# Antibody changes against a DsrE/DsrF-like protein

The target is a DsrE/DsrF-like family protein from Bradyrhizobium.

Target sequence: MVYHLSDAKKVNFVLGSIQNHIDGVGGPEHVTIALVIHGPALKAFHRAHANPDISKRVGDFSKDGVELAACGNTMKAQNVTLTDLLPGFANAERGGVVRLAKLQAQGYLYLRP

Starting antibody Fv, numbered sequentially along each chain: VH: EVQLVQSGAEVKKPGASVKVSCEASGYTFTSYLINWVRQATGQGPEWMGWMNPKSGITGYAQKFQGRVTLTGDTSISTAYMELSSLRSEDTAVYYCARQPLLRGGGPRLALDLWGRGTLVTVSS VL: DIVMTQSPSILSASVGDRVTITCRASQTVGYRLAWYQQKPAEAPKLLIYKASKLQSGVPSRFSGSGSGTEFTLTISSLQPDDFGIYYCQQKFLDDINFGQGTKVEIK

A model of the two together, with the target as the first chain:
Amino acid sequence: MVYHLSDAKKVNFVLGSIQNHIDGVGGPEHVTIALVIHGPALKAFHRAHANPDISKRVGDFSKDGVELAACGNTMKAQNVTLTDLLPGFANAERGGVVRLAKLQAQGYLYLRP
Amino acid sequence: EVQLVQSGAEVKKPGASVKVSCEASGYTFTSYLINWVRQATGQGPEWMGWMNPKSGITGYAQKFQGRVTLTGDTSISTAYMELSSLRSEDTAVYYCARQPLLRGGGPRLALDLWGRGTLVTVSS
Amino acid sequence: DIVMTQSPSILSASVGDRVTITCRASQTVGYRLAWYQQKPAEAPKLLIYKASKLQSGVPSRFSGSGSGTEFTLTISSLQPDDFGIYYCQQKFLDDINFGQGTKVEIK
């Protein structure tokens, strides 16, 4: 499943939804998840701005094998590189929309909570 | 019977292009991704890219970006791999292999059915 | 790219031996790891997917374990049909990367 996050107000809700999905299937080995972040929501994942709860949850998702993709266009607009983001992110260099399309072409079900 | 049948061996000169075909039978062609993987003698497999036969959307390995083109023709359940600007280091066996869609059943994120391979020899 | 490093490169063993092959990833791949067997002049054959799931039709003497960066393929009792080259493969992001291979040969 691919989760699409762009609204800064929905960061905690989307992270919670991913955790509930993992728990509901009995662990991370039973599900394949990607999180694609673009727009204002990405700022919550800057090292300089991330609160400890977000930092911990992102670290746990990375260890669980969740793909964490940041939109390259948003990174440029916010003047950040991968080293400015929490550990575990990949750069969707051609944009978040292109990454969402490629994930869905591989059979990911799309969800925008 | 579920299988991928590839076109025959090719001999090419440097600078030429090659197009290898891969015909699917015994399963629904549009329900799986087709991946292309090559293997030079004595080497491990090297992934080249994937293609969704229904949508035509592709993902290419960075090493082959700009030289490889993956296509398909759903009317004959056939995938194609074209590699341009051939060099001697492109000499290898080229495999097509299917990958279950994540929505489907089967061994996800893996290549569960392989063609027998197509030897491409690049020599002057 | 994620570099997949297998050890050993060559493993000499006798029929009936328990053999273990290790695969290490340069960064986490979670559980997104598969194992393949390749015999001379053949295409690779899928053995294990998602680190530990046995592919249909594969004998139960094959098992996989691990997560993150370190994975193990085990053959509990080596059979004559099991000699060949074994590869690990990851698909954590869009890319697929294979290990360099481990040859299992007759001692």

All structures and outcomes described here are computed predictions, not laboratory measurements.

## Heavy-chain R103H

The first candidate, heavy-chain R103H in CDR-H3, ranks level with the starting design. Arginine lies against target loop residues G107 and L109, with a main-chain hydrogen bond to G107. The shorter histidine keeps only the packing against G107. Elsewhere, light-chain R32 gains a salt bridge to target E67, which may offset the loss. The starting design remains the running best.

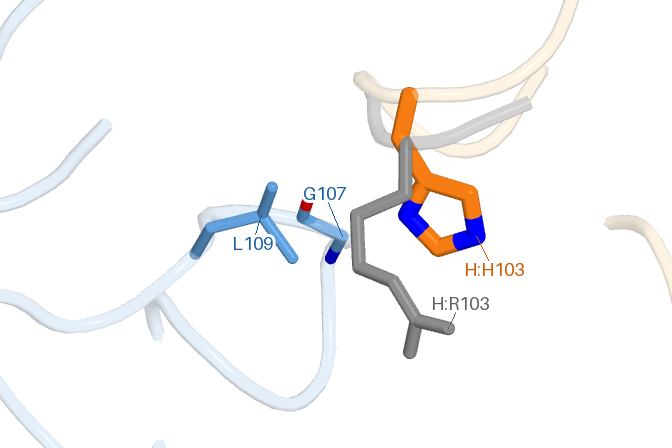
Heavy-chain R103H beside target G107 and L109, with the old side chain gray, the new one orange and target residues blue. Here and below, any dashes link polar atoms that lie close in one sampled model; some don't hold up in repeat predictions, and the text doesn't count them.

## Heavy-chain L101S and light-chain Y31F

Heavy-chain L101S with light-chain Y31F is expected neither to help nor to hurt. Leucine rests on target Q106, whereas the small, polar serine only grazes Q106 and G107. In CDR-L1, the ring lacking its hydroxyl meets target D64 instead of E29. Both substitutions seem tolerable, although opposing effects could cancel. Neither is kept.

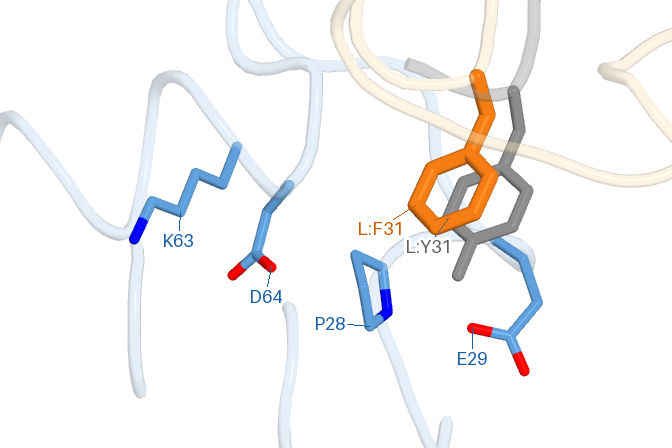
Light-chain Y31F with target P28, E29, K63 and D64.

## Heavy-chain T58S/R103F and light-chain Y31L

Combining heavy-chain T58S/R103F with light-chain Y31L is predicted to impair binding severely. In the running best, heavy-chain T58 skims target K102, heavy-chain R103 holds the target's G107 loop, and light-chain Y31 meets target E29. The candidate cannot be placed reliably on the target, so there are no new contacts to interpret. Putting purely hydrophobic groups at both 103 and 31 may be costly, but no change is isolated. All are dropped.

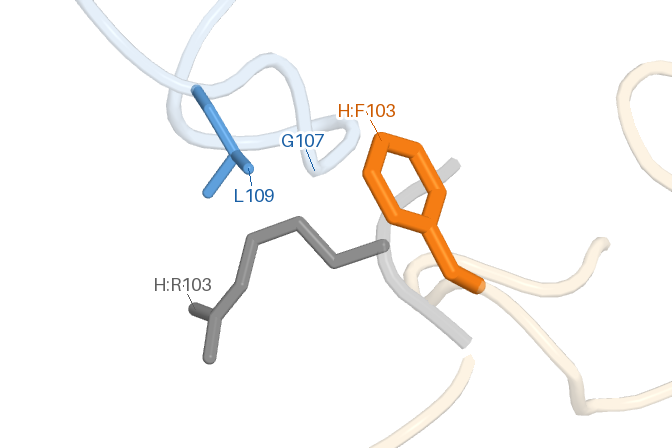
Heavy-chain R103F near target G107 and L109, with the variant laid onto the earlier design's pose.

## Heavy-chain W50Q and light-chain K53S

This candidate, heavy-chain W50Q plus light-chain K53S, ranks far lower than the running best. The CDR-H2 tryptophan covers K102, A105 and Q106 on a target helix, while the CDR-L2 lysine only brushes target H30. No dependable arrangement emerges after the changes. Glutamine cannot supply an indole's broad, flat surface, making W50Q the likelier cause, though it is not tested alone. The pair is discarded.

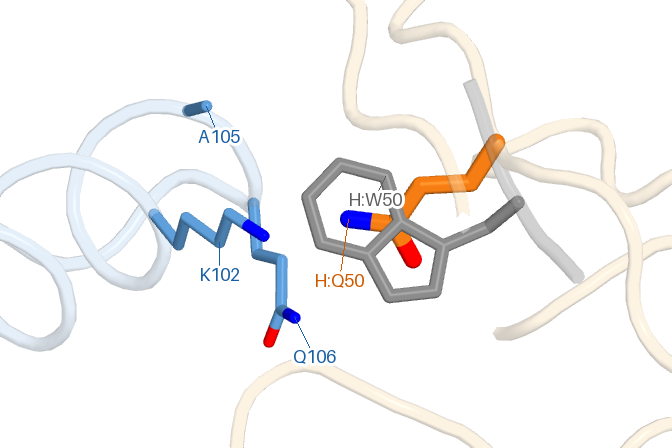
Heavy-chain W50Q with target K102, A105 and Q106.

## Heavy-chain I57Y/T58W and light-chain L93V

The predicted effect of heavy-chain I57Y/T58W with light-chain L93V is negative. Tyrosine meets target A105 just as isoleucine does, and tryptophan at 58 finds no stable partner, so the added CDR-H2 bulk buys no new contact. In CDR-L3, the shorter valine gives up leucine's contacts with target strand residues E67 and A90 and touches R99 instead. Poorer coverage of those strands may contribute. The running best stands.

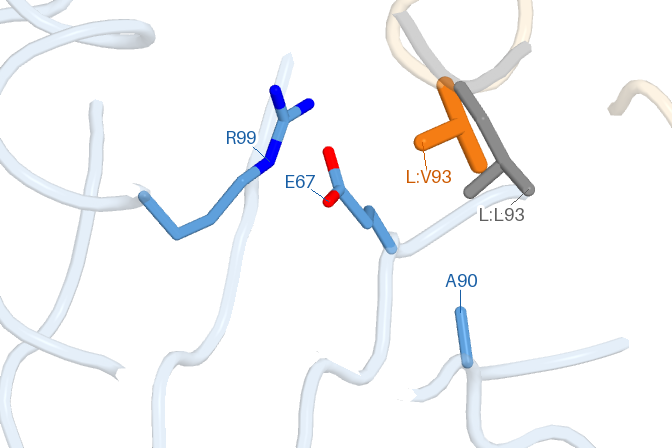
Light-chain L93V with target E67, A90 and R99.

## Heavy-chain W50S and light-chain F92L

Together, heavy-chain W50S and light-chain F92L are expected to hurt greatly. They remove the tryptophan from the target helix and the phenylalanine from target G65 and V66, and the resulting complex is too uncertain to read. Both replacements of heavy-chain W50 accompany a steep fall, which suggests that the large ring matters, although F92L may share responsibility here. Neither change is retained.

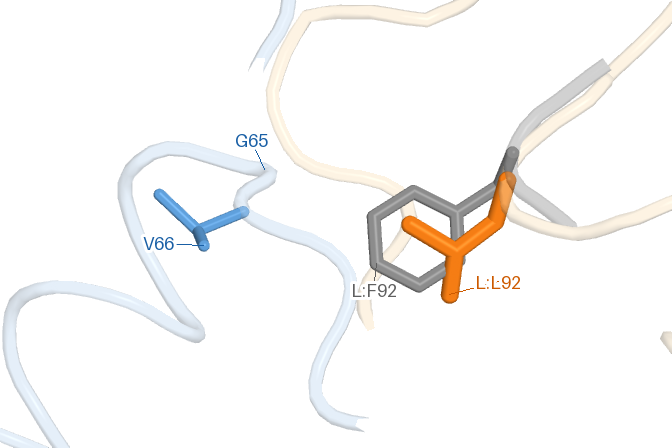
Light-chain F92L with target G65 and V66.

## Heavy-chain R103Y and light-chain Y31I

With heavy-chain R103Y and light-chain Y31I, the design ranks lower. Tyrosine touches target G107 but loses arginine's main-chain bond and its contact with target L109. Isoleucine meets target G65 rather than E29. The whole antibody shifts, and light-chain K50 loses its hydrogen bond to the target E29 backbone; new contacts elsewhere apparently do not compensate. This is again a large aromatic at 103 paired with an aliphatic at 31, so their effects remain entangled. The starting design is still the running best.

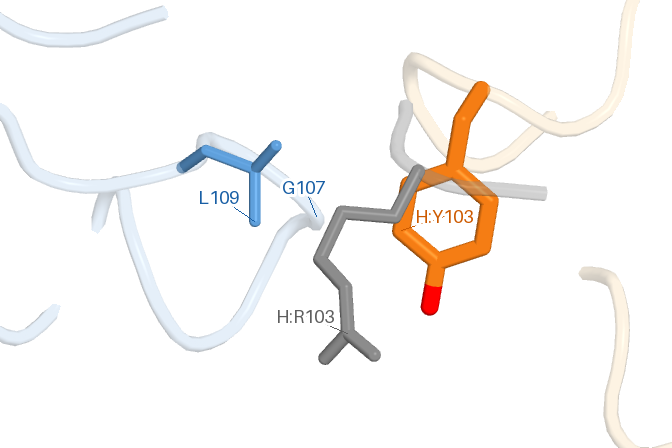
Heavy-chain R103Y with target G107 and L109.

## Light-chain R32N/L93F

Light-chain R32N/L93F is predicted to improve binding greatly. Arginine at 32 hydrogen-bonds to target Y108 and the backbones of I33 and G65; the compact asparagine keeps only the G65 bond. Phenylalanine at 93 retains leucine's contacts with target E67 and A90, extends to A92 and R99, and adds a backbone hydrogen bond to R99. A flat ring plausibly suits this patch of small alanines and the aliphatic stems of charged residues.

Other contacts rearrange: light-chain K50 bonds to the target V31 backbone, and heavy-chain L109 takes over target T32 from heavy-chain L102, which also loses its main-chain bond to target Q106. The gain belongs to the two changes jointly, and this candidate becomes the running best.

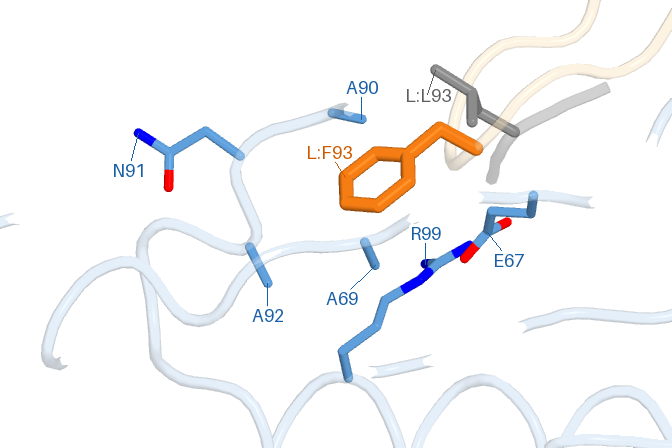
Light-chain L93F with target E67, A69, A90, N91, A92 and R99.

## Heavy-chain L102F and light-chain T28S/F93Y

Adding heavy-chain L102F and light-chain T28S/F93Y has a negative predicted effect. Phenylalanine at 102 trades leucine's contact with target L109 for T32 and Y108, while heavy-chain L109 loses target T32. Serine at 28, like threonine, only skims target S62 and K63. Tyrosine at 93 keeps the backbone bond but no longer lies against target A92 or R99, perhaps because its hydroxyl is awkward to accommodate. Any of these could contribute, and none is adopted.

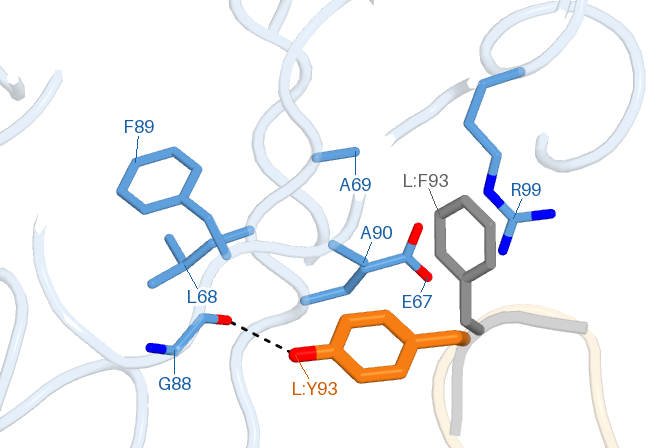
Light-chain F93Y with target E67, L68, A69, G88, F89, A90 and R99.

## Heavy-chain I57V and light-chain G30R/K91R

The candidate carrying heavy-chain I57V and light-chain G30R/K91R ranks much lower. Valine preserves the contact with target A105, and arginine at 91 preserves the hydrogen bond to target Q106. Arginine at 30 reaches target D64 and G65, which glycine scarcely meets, and bonds to the D64 backbone. However, light-chain Y31 loses target P28, and light-chain F93 loses its bond to target R99. Replacing glycine may strain CDR-L1, but the contacts do not fully explain so large a drop. The changes are set aside.

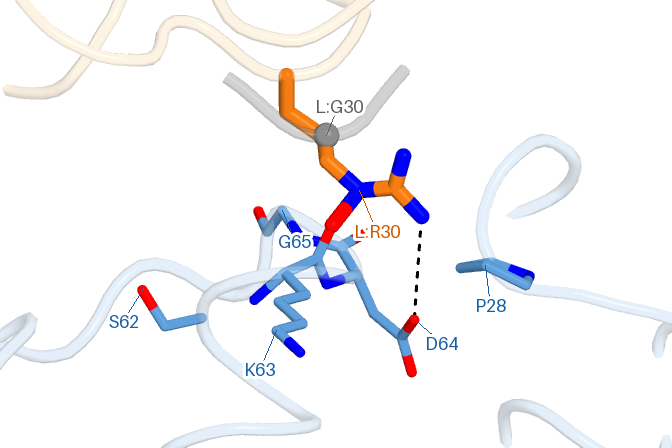
Light-chain G30R with target P28, S62, K63, D64 and G65.

## Heavy-chain L102V/R103N and light-chain V29I

Heavy-chain L102V/R103N with light-chain V29I is expected to help. In the running best, leucine at 102 touches target G107 and L109, and arginine at 103 has no lasting contact. Valine now meets target T32, G107 and Y108 and restores the main-chain bond to Q106. Asparagine forms a main-chain bond to target G107 and lies against L109. Smaller side chains may let CDR-H3 settle backbone to backbone along the target. Light-chain position 29 only grazes target G65 before and after. All three changes enter the running best, with no separate credit established.

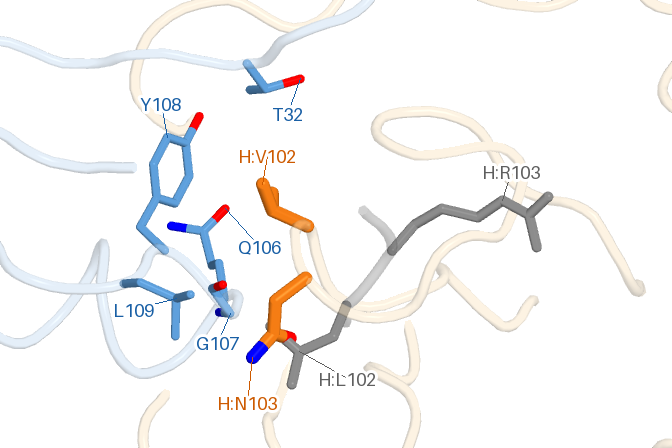
Heavy-chain L102V/R103N with target T32, Q106, G107, Y108 and L109, with the old binder laid onto the new pose.

## Heavy-chain L33M/L109F

Heavy-chain L33M/L109F is predicted to impair binding. Methionine in CDR-H1 still meets target Q106, and phenylalanine in CDR-H3 still meets target T32. Nearby, heavy-chain N103 gains a bond to the target G107 backbone but loses target L109, and light-chain Y31 and K50 slip from target P28 and E29, respectively. The longer or bulkier side chains may disturb their neighbors without reaching new partners. Both leucines stay.

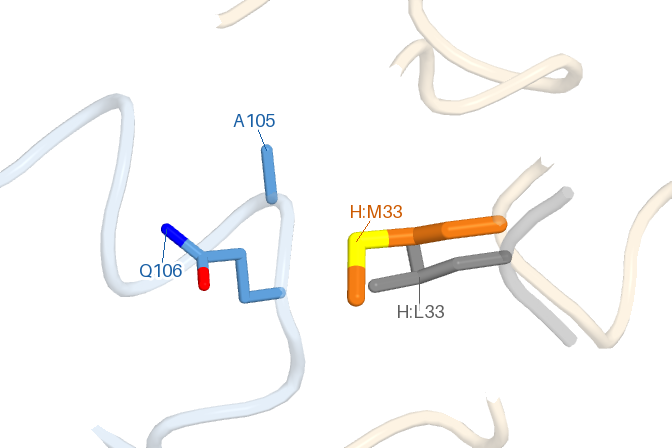
Heavy-chain L33M with target A105 and Q106.

## Heavy-chain R108P

On its own, heavy-chain R108P ranks higher. Arginine only brushes target H30 and T32, and proline only T32, so direct contact does not explain the gain. Proline restricts backbone rotation and may steady a favorable CDR-H3 shape. Heavy-chain N103 now bonds to the target G107 backbone through its side chain instead of its main chain, while light-chain K50 loses contact with target E29. This candidate becomes the running best.

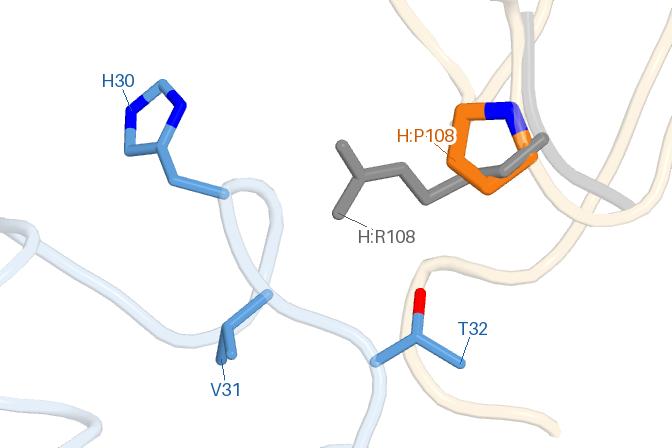
Heavy-chain R108P with target H30, V31 and T32.

## Heavy-chain P108R and light-chain Y31G

For heavy-chain P108R with light-chain Y31G, the predicted effect is negative. The restored arginine again makes only glancing contact, and heavy-chain N103 returns to its main-chain bond. Glycine loses the tyrosine's hold on target P28 and E29, and light-chain K50 and K53 lose hydrogen bonds to target T32 and the E29 backbone, respectively. The ring may support this edge of the interface, but undoing the proline could itself explain the decline. Neither change is carried forward.

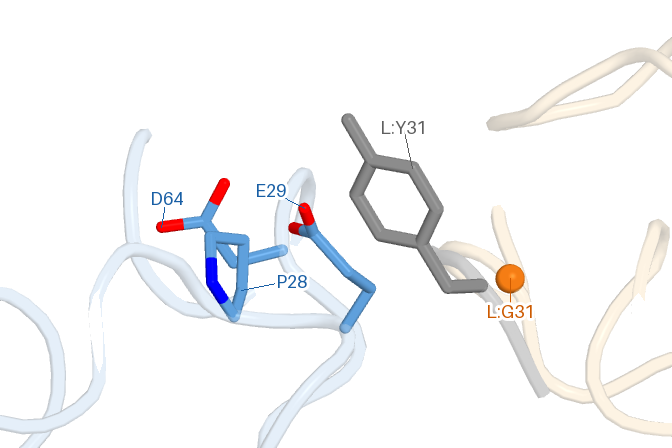
Light-chain Y31G with target P28, E29 and D64.

## The resulting design

The overall best carries heavy-chain L102V/R103N/R108P and light-chain V29I/R32N/L93F. It ranks far higher than the start, and its interface is predicted with confidence.

Final sequence: VH: EVQLVQSGAEVKKPGASVKVSCEASGYTFTSYLINWVRQATGQGPEWMGWMNPKSGITGYAQKFQGRVTLTGDTSISTAYMELSSLRSEDTAVYYCARQPLVNGGGPPLALDLWGRGTLVTVSS VL: DIVMTQSPSILSASVGDRVTITCRASQTIGYNLAWYQQKPAEAPKLLIYKASKLQSGVPSRFSGSGSGTEFTLTISSLQPDDFGIYYCQQKFFDDINFGQGTKVEIK

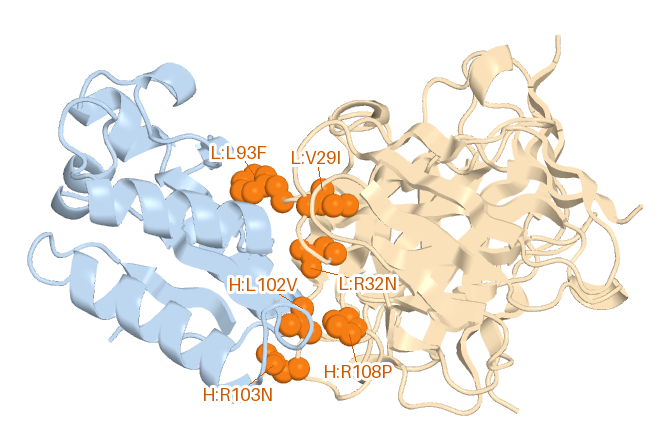
The whole final complex, with the target pale blue, the binder pale orange and side chains that differ from the start as orange spheres.

## What this target wants from a binder

On the target helix bearing A105 and Q106, the predictions favor broad hydrophobic cover from heavy-chain W50, flanked by L33 and I57, with hydrogen bonds from heavy-chain N52 and light-chain K91. Along the adjoining G107 loop, they favor compact residues that allow backbone hydrogen bonding, here heavy-chain V102 and N103. Proline at heavy-chain 108 is the only gain isolated to a single change, and it probably acts through loop shape.

Over target E67, A90, A92 and R99, the favored arrangement is phenylalanine at light-chain 93, introduced together with a small polar residue at light-chain 32 that bonds to the target G65 backbone. Light-chain D94 supplies a negative charge for target R99. At target P28 to T32, the preferred design offers an aromatic ring at light-chain 31 and hydrogen-bond donors at light-chain 50 and 53.

The predictions disfavor combinations that shrink heavy-chain W50, put phenylalanine or tyrosine at heavy-chain 102 or 103, enlarge heavy-chain 57, 58 or 109, replace light-chain G30 with arginine, remove the ring at light-chain 31, or place valine or tyrosine at light-chain 93. Each of these warnings comes from changes made in groups, so it is less certain for any one residue.